User: Here is the target, a Rieske domain-containing protein: MVFQKVARVSDIPEGHMKGYTVGNEDLVIARIGGRFYCIDGICSHEESRLADGTLEGKIVTCPLHQAQFDMTTGKVSKDTPWATDLREFAVKVDGEDLLVDV

And the starting minibinder, 88 residues long: SERVLREIEREVDRLFEEFKREMRVPAAEVEEYKREQLDLVREIAKYAKDDAEYKRLAIKNAKAHVKVLKAEVRRRRERERRGEPPPR

A model of the two together, with the target as the first chain:
Amino acid sequence: MVFQKVARVSDIPEGHMKGYTVGNEDLVIARIGGRFYCIDGICSHEESRLADGTLEGKIVTCPLHQAQFDMTTGKVSKDTPWATDLREFAVKVDGEDLLVDV
Amino acid sequence: SERVLREIEREVDRLFEEFKREMRVPAAEVEEYKREQLDLVREIAKYAKDDAEYKRLAIKNAKAHVKVLKAEVRRRRERERRGEPPPR
């Protein structure tokens, strides 16, 4: 595990999410309540980029079959049982940089 | 049940007609999205314990689909206004 710069703090406004590829990992990072969270960027049900979906509060919705995940924990919603939990990744801020432990 | 499925289908129809009107999306495109949603409605039946849960899950999923589609249409139109190429 190693922290790598993935983005700038300013790249992700409050209430927004963006997708990133770091090495062989696809990630989605969101700013929620002033904090940054990172989970797997590809839906666990079928290959689809979560960044292409929607974020409402802490809930990200996959665009393909609308699986829903809690961005702060990676947990799948009980209301979308066709998908499974996603990995979460540690995020830290260093000055203007967002670092993710990939 | 067949009766609950028809109730869900009517609500899906209503949601996508409203989406079409609000977002001014071509009818052919909307019909494709609706077909995909109705296929998923049938799959959701496998996960519901009873008709009430089936209706709740299916309608919640359809509403989420429309929200995702609105976001996609808005992003597409913002790119077009700025003259930017579509994302890769």
């Amino acid at each position: 595990m190693v922290f790598q710069k993935v983005a700038r703090v300013s790249d992700i406004p409050e209430g927004h999410m963006k997708g990133y590829t770091v090495g062989n990992e696809d990630l989605v990072i969101a700013r929620i309540g002033g904090r940054f969270y990172c989970i797997d960027g590809i839906c666990s049900h079928e290959e689809s980029r979560l960044a292409d979906g929607t974020l409402e509060g802490k809930i990200v919705t996959c665009p393909l079959h609308q699986a829903q995940f809690d961005m702060t924990t990676g947990k799948v919603s009980k209301d979308t049982p066709w998908a499974t939990d996603l990995r979460e990744f540690a995020v830290k801020v260093d000055g203007e940089d967002l670092l993710v432990d990939v | 049940s067949e009766r609950v499925l028809r109730e869900i289908e009517r609500e899906v129809d209503r949601l996508f007609e409203e989406f079409k009107r609000e977002m001014r999306v071509p009818a052919a495109e909307v019909e494709e999205y609706k077909r995909e949603q109705l296929d998923l409605v049938r799959e959701i039946a496998k996960y519901a314990k009873d008709d009430a849960e089936y209706k709740r899950l299916a309608i919640k999923n359809a509403k989420a689909h429309v929200k995702v589609l609105k976001a996609e249409v808005r992003r597409r139109r913002e790119r077009e206004r700025r003259g930017e190429p579509p994302p890769r």

Where do they meet?

Model: The binder's second and third helices face a site built largely from target loops, including His45, Gly53, Pro63, His65, Asp79, Pro81 and Trp82. The target's strands add Thr54, Glu56, Thr61, Gln66 and Gln68, and a helix supplies Asp52. Every structure and binding effect here is computed, and none of these binders has been made or tested. Each mutant is compared with the reference, the best binder so far.

User: Binder Tyr47, in helix 2, rests against target Pro81 and Trp82. Is p.Tyr47Phe worth it?

Model: Not for binding; no change is expected. Phenylalanine keeps the same contacts, so the hydroxyl seems dispensable. The reference keeps tyrosine.

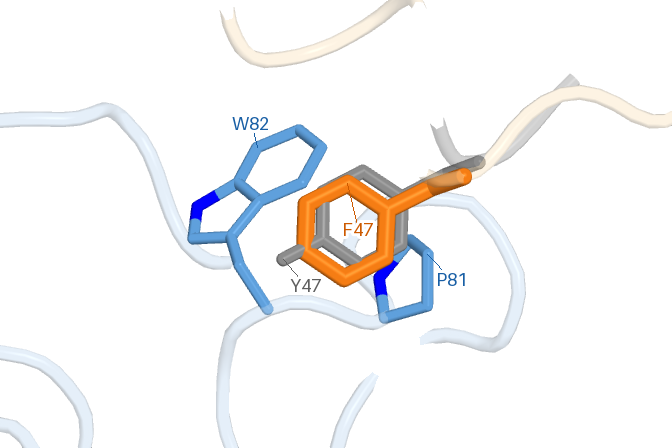
The p.Tyr47Phe mutation beside target Pro81 and Trp82, with the old side chain gray, the new one orange and the target's residues blue. In every panel, a dashed line is a polar contact in that particular model; only those that persist from model to model count as bonds in the text.

User: Characterise the effect of p.Tyr47Gln, at that same contact.

Model: Unfavourable: predicted binding suffers. The binder's placement becomes uncertain, probably because a flexible polar amide cannot offer proline and tryptophan the flat face of an aromatic ring.

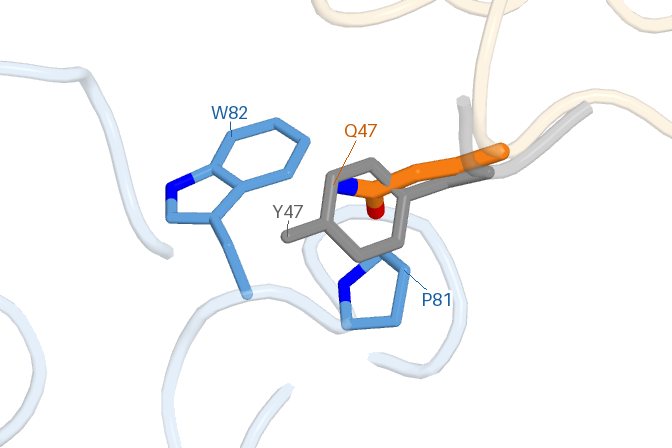
The p.Tyr47Gln mutation with target Pro81 and Trp82.

User: In binder helix 3, Lys67 forms a salt bridge with target Glu56, and Val68 nestles against target Gly53, Thr54, Thr61 and Pro63. Would p.Lys67His/p.Val68Asn make a poorer binder?

Model: Yes, a far poorer one is predicted, with no reliable bound arrangement. Histidine is shorter than lysine and mostly uncharged, while asparagine puts polar atoms where valine fitted. Either or both could be responsible.

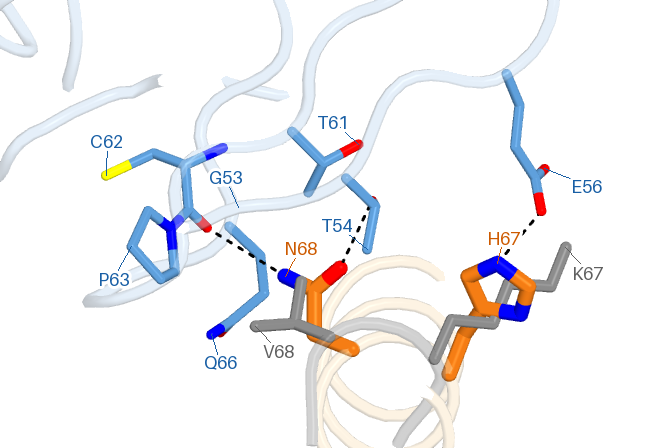
The p.Lys67His/p.Val68Asn mutations near target Gly53, Thr54, Glu56, Thr61 and Pro63.

User: Binder Ala64, in helix 3, lies against target Gln66. Is p.Ala64Phe predicted to strengthen or weaken binding?

Model: To weaken it greatly. No dependable complex emerges, and the likely reason is that a bulky ring has no room where the helix runs so close to the target.

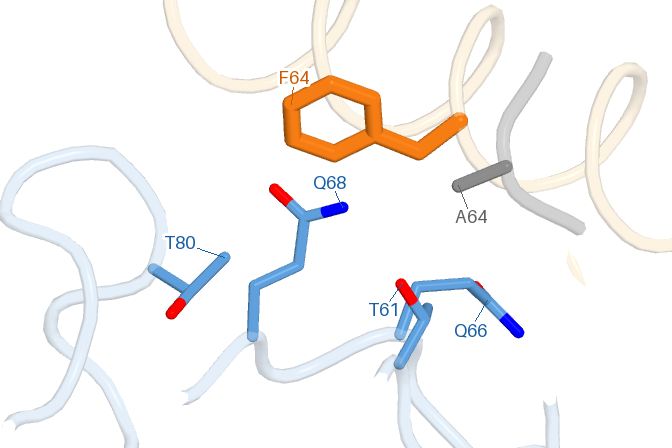
The p.Ala64Phe mutation among target Thr61, Gln66, Gln68 and Thr80.

User: Binder Glu72, further along helix 3, only grazes target Asp52 and Pro63. Is p.Glu72Asn worth making?

Model: Not for binding, which is predicted to hold level. Asparagine hydrogen-bonds to the backbone of target Asp52, but an exposed bond may merely replace one to water. It is not kept.

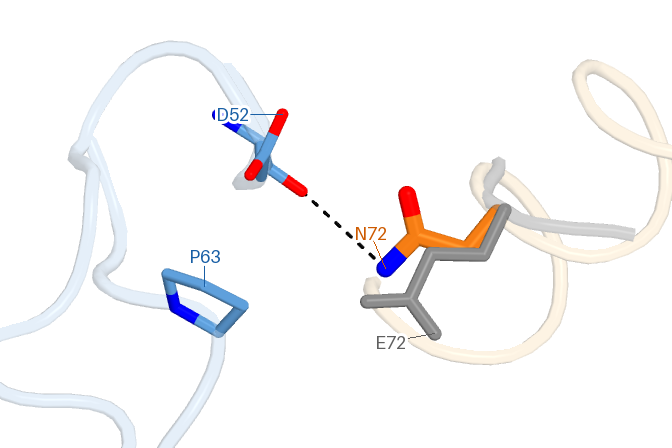
The p.Glu72Asn mutation near target Asp52 and Pro63.

User: Characterise p.Lys46Leu/p.Glu72Met, which changes that glutamate along with binder Lys46, a helix 2 residue without a lasting target contact.

Model: Favourable: predicted binding improves, and this mutant becomes the reference. Met72 settles against target Pro63, while Leu46 stays clear of the target. Binder Glu36 and Glu43 gain hydrogen bonds to target His65 and His45, respectively, and binder Val68 loses touch with target Thr54. Methionine's nonpolar chain may suit the proline, but neither mutation can be credited separately.

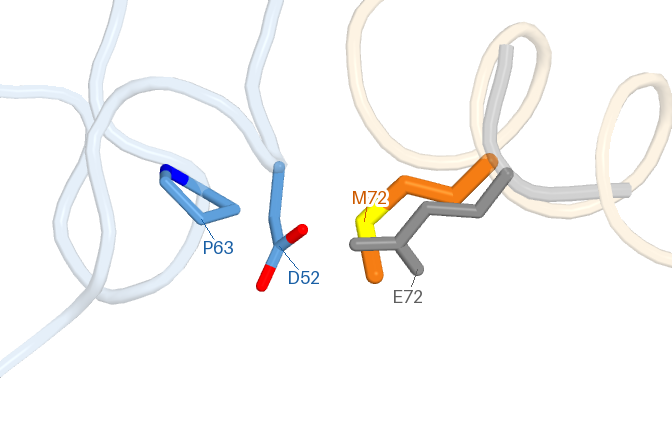
The p.Glu72Met mutation near target Asp52 and Pro63.

User: Binder Arg75, in helix 3, hydrogen-bonds to the backbone of target Asp52 and Gly53. Suppose p.Arg75Gln were present. Would binding be poorer?

Model: Yes, poorer in the prediction. Glutamine makes no persistent contact, and the bond from binder Glu36 to target His65 also goes. Arginine's length and guanidinium group probably let it reach backbone oxygens that glutamine cannot.

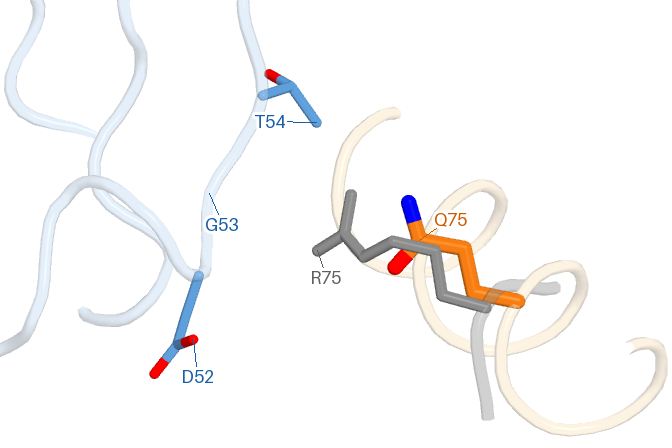
The p.Arg75Gln mutation with target Asp52, Gly53 and Thr54.

User: Binder Glu36, in helix 2, has that hydrogen bond to target His65. Should p.Glu36Trp strengthen or weaken binding?

Model: It is predicted to weaken it. Tryptophan leans on target Leu64 and His65 and hydrogen-bonds to the leucine's backbone, but binder Lys67 no longer lies snugly against target Glu56. The large ring may be nudging the binder out of position.

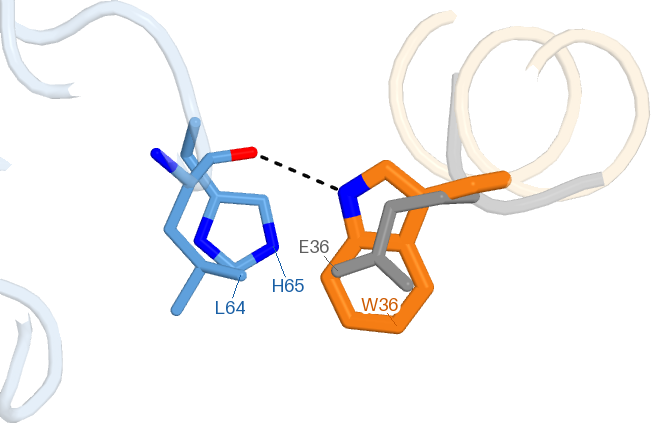
The p.Glu36Trp mutation beside target Leu64 and His65.

User: What about removing that side chain with p.Glu36Gly? Worth it?

Model: Not for binding; little change is expected. The bond to target His65 disappears and binder Val68 regains target Thr54. That bond apparently matters little, so tryptophan's cost more likely comes from its bulk. Glu36 stays.

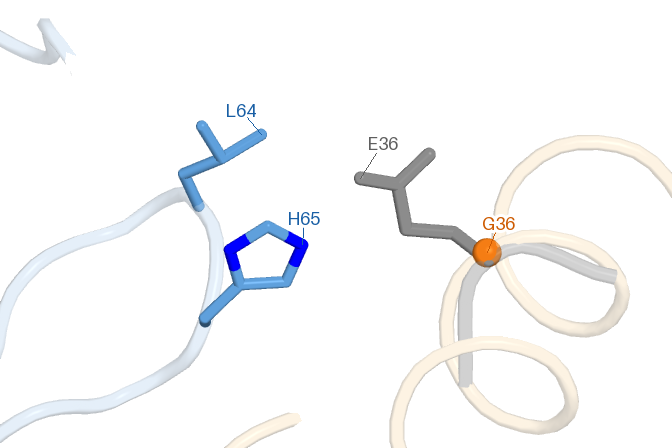
The p.Glu36Gly mutation beside target Leu64 and His65.

User: The binder's own His65, in helix 3, sits against target Gln66, and its Arg75 holds the backbone of target Asp52 and Gly53. Characterise p.His65Gln/p.Arg75Thr.

Model: Very unfavourable: predicted binding drops sharply, and how the binder sits is left in doubt. Threonine is probably too short to replace arginine, as glutamine seems to be. The histidine's share of the loss is unknown.

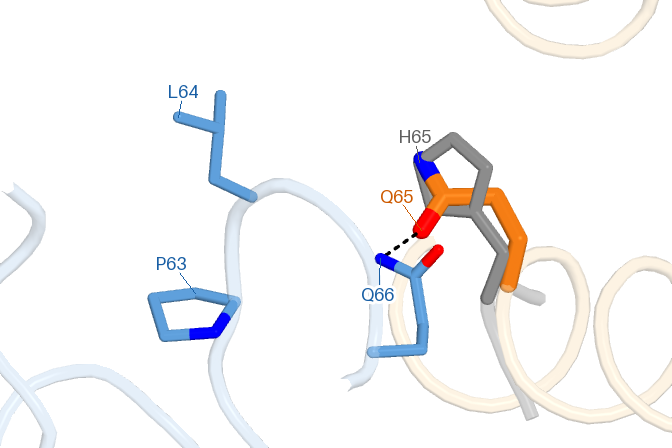
The p.His65Gln mutation near target Pro63, Leu64 and Gln66.

User: Binder Asn61, in helix 3, hydrogen-bonds to the backbone of target His65 and touches target Trp82. Would p.Asn61His make the binder poorer?

Model: Yes, much poorer by prediction. No trustworthy docking results. Histidine can form hydrogen bonds too, but its larger ring probably cannot match the amide's geometry in this central spot.

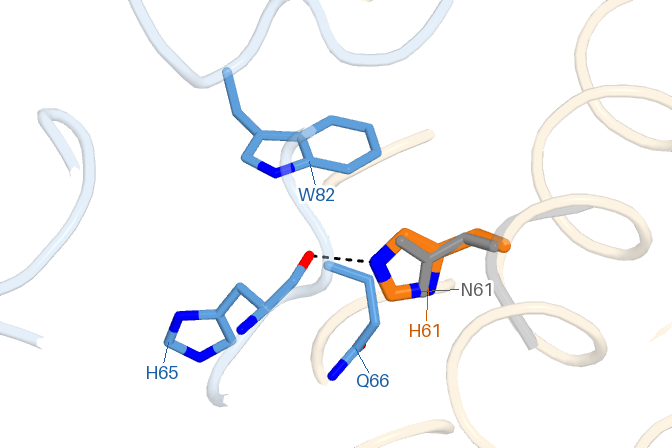
The p.Asn61His mutation among target His65, Gln66 and Trp82.

User: Binder Leu40, in helix 2, contacts target His65. Is p.Leu40Phe predicted to strengthen or weaken binding?

Model: To strengthen it greatly, so it joins the reference. Phenylalanine reaches target His45 and Trp82 as well as His65, plausibly filling a ring-lined hollow that leucine only partly occupies. Binder Val68 regains target Thr54, while binder Glu36 loses its hydrogen bond.

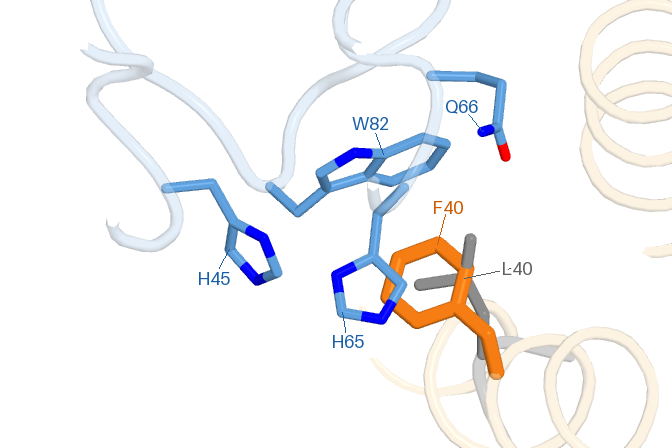
The p.Leu40Phe mutation among target His45, His65, Gln66 and Trp82.

User: A turn earlier, binder Gln37 just brushes target Gln66. Is p.Gln37Lys worth it?

Model: Probably, yes. A gain in binding is predicted, and it is carried forward. Lysine hydrogen-bonds to target Gln66, its extra length presumably bringing a donor within reach.

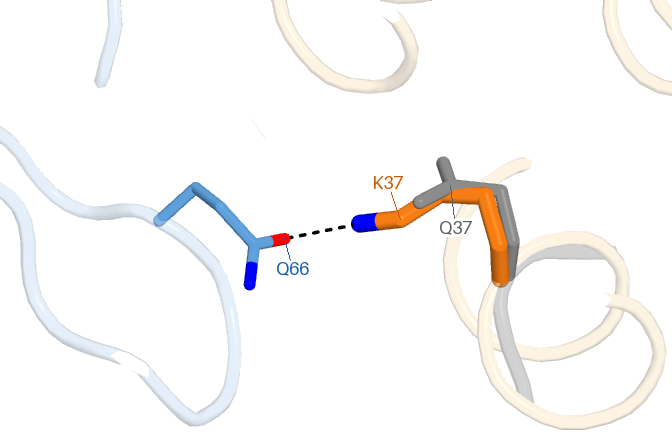
The p.Gln37Lys mutation with target Gln66.

User: Binder Phe40 now meets target His45, His65 and Trp82, while nearby binder Glu43 has no stable contact at this stage. Characterise p.Phe40Ile/p.Glu43Asp.

Model: Strongly unfavourable for predicted binding. Ile40 retains only target His65, and Asp43 holds nothing steadily. Losing the ring is the likelier cause, given the comparison with leucine, though aspartate may contribute.

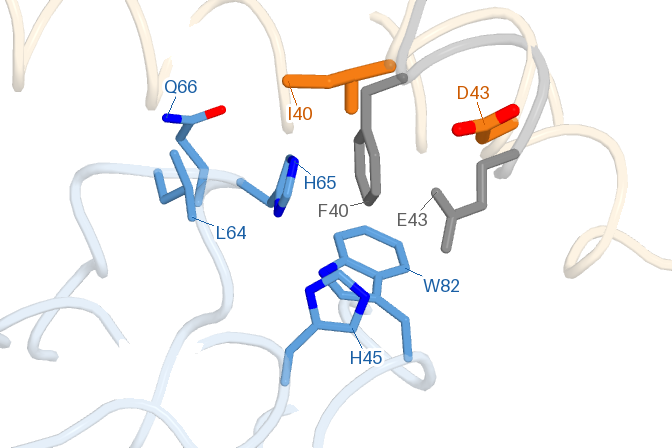
The p.Phe40Ile/p.Glu43Asp mutations near target His45, His65 and Trp82.

User: Back to binder Ala64, against target Gln66. With p.Ala64Asn, would binding be poorer?

Model: No, it is modelled as about as good as before. Asparagine keeps that contact and adds a hydrogen bond to target Gln68. The position seems to accept a modest side chain, though not phenylalanine. Alanine stays.

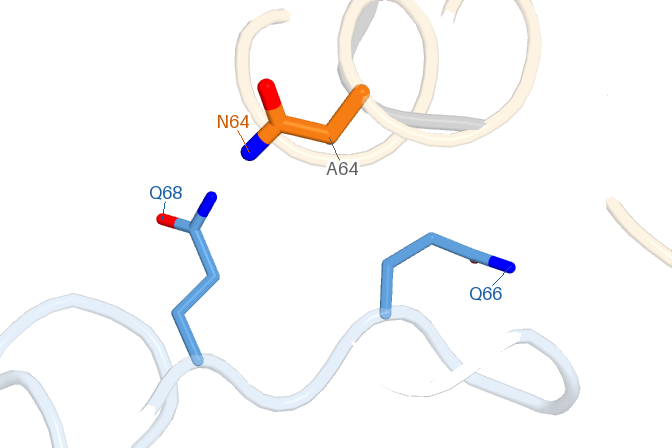
The p.Ala64Asn mutation with target Gln66 and Gln68.

User: Binder Lys20, in helix 1, lies away from the target. Does p.Lys20Arg strengthen or weaken binding?

Model: Neither; predicted binding stays about the same. Arginine keeps the charge and is also out of contact. The reference is unchanged.

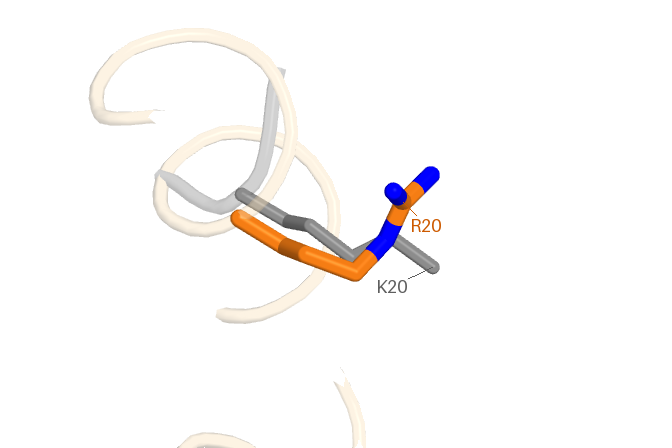
The p.Lys20Arg mutation, with no target residue close enough to be drawn.

User: Binder Lys37 hydrogen-bonds to target Gln66. Is p.Lys37Val worth considering?

Model: Probably not; binding is predicted to fall steeply. Valine loses the contact, and a new hydrogen bond from binder His65 to target Gln66 does not compensate. Valine is short, has no side-chain donor and suits helices poorly, which may explain why it seems to fare worse even than the original glutamine.

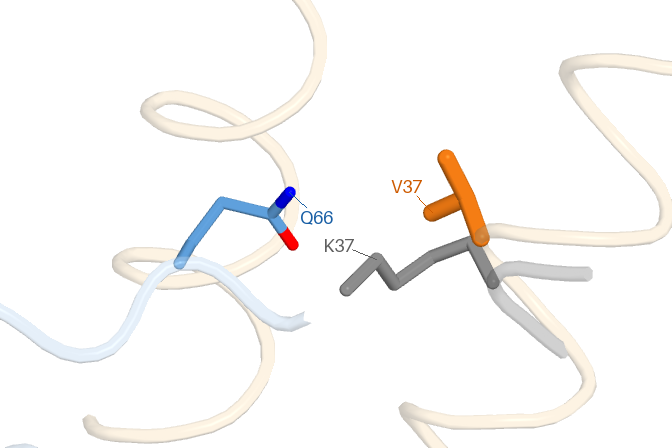
The p.Lys37Val mutation with target Gln66.

User: Binder Met72 by now only skims target Asp52 and Pro63. Characterise the reversion p.Met72Glu.

Model: Neutral: predicted binding is essentially unaltered. Glutamate makes the same glancing contacts, so methionine appears to add little in this background. That does not establish Leu46 as the source of the earlier gain, since the interface has changed in between. Met72 stays.

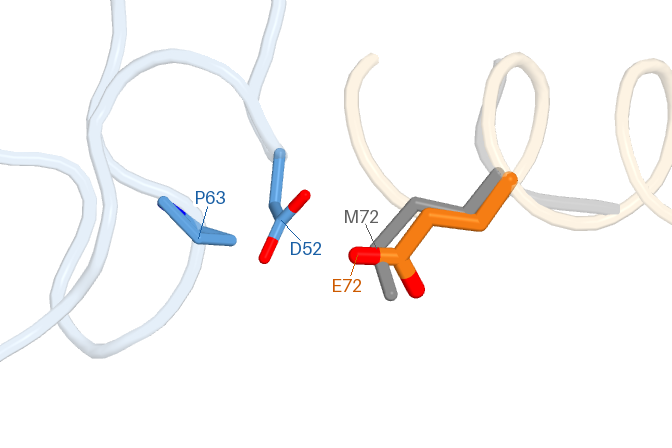
The p.Met72Glu mutation near target Asp52 and Pro63.

User: Which binder comes out best overall?

Model: The one carrying p.Gln37Lys/p.Leu40Phe/p.Lys46Leu/p.Glu72Met. It is predicted to bind far better than the start, with a confidently modelled interface.

Its sequence is: SERVLREIEREVDRLFEEFKREMRVPAAEVEEYKREKLDFVREIALYAKDDAEYKRLAIKNAKAHVKVLKAMVRRRRERERRGEPPPR

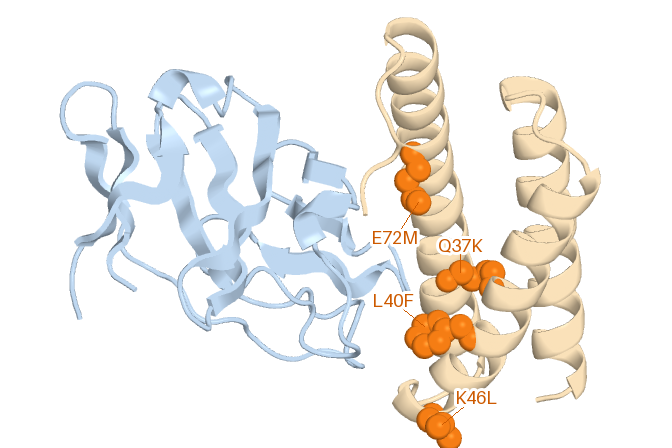
The whole final complex, with the target pale blue, the binder pale orange and the side chains that differ from the start as orange spheres.

User: So what does this target want from a binder?

Model: On binder helix 2, the predictions favour aromatic rings: phenylalanine at 40 against target His45, His65 and Trp82, and tyrosine or phenylalanine at 47 against target Pro81 and Trp82. They also favour a long donor, lysine, at binder position 37 for target Gln66.

On binder helix 3, they favour Asn61 for the backbone of target His65, a small side chain at 64, and Arg75 for the backbone of target Asp52 and Gly53. Binder Lys67, paired with target Glu56, binder Val68, against target Thr54, Thr61 and Pro63, and binder His65, against target Gln66, look worth keeping, though they are changed only in double mutants. Binder Ile44 covers target Trp82, and binder Arg56, Leu57 and Lys60 surround target Asp79, the charged ones forming salt bridges, but none of these is varied.

In the binder, the predictions argue against bulky rings at 36, 61 and 64, against giving up the rings at 40 and 47, and against shorter side chains at 37 and 75. Positions 20 and 72 tolerate the swaps considered, and an extra hydrogen bond, as from asparagine at 64 or 72, need not improve predicted binding.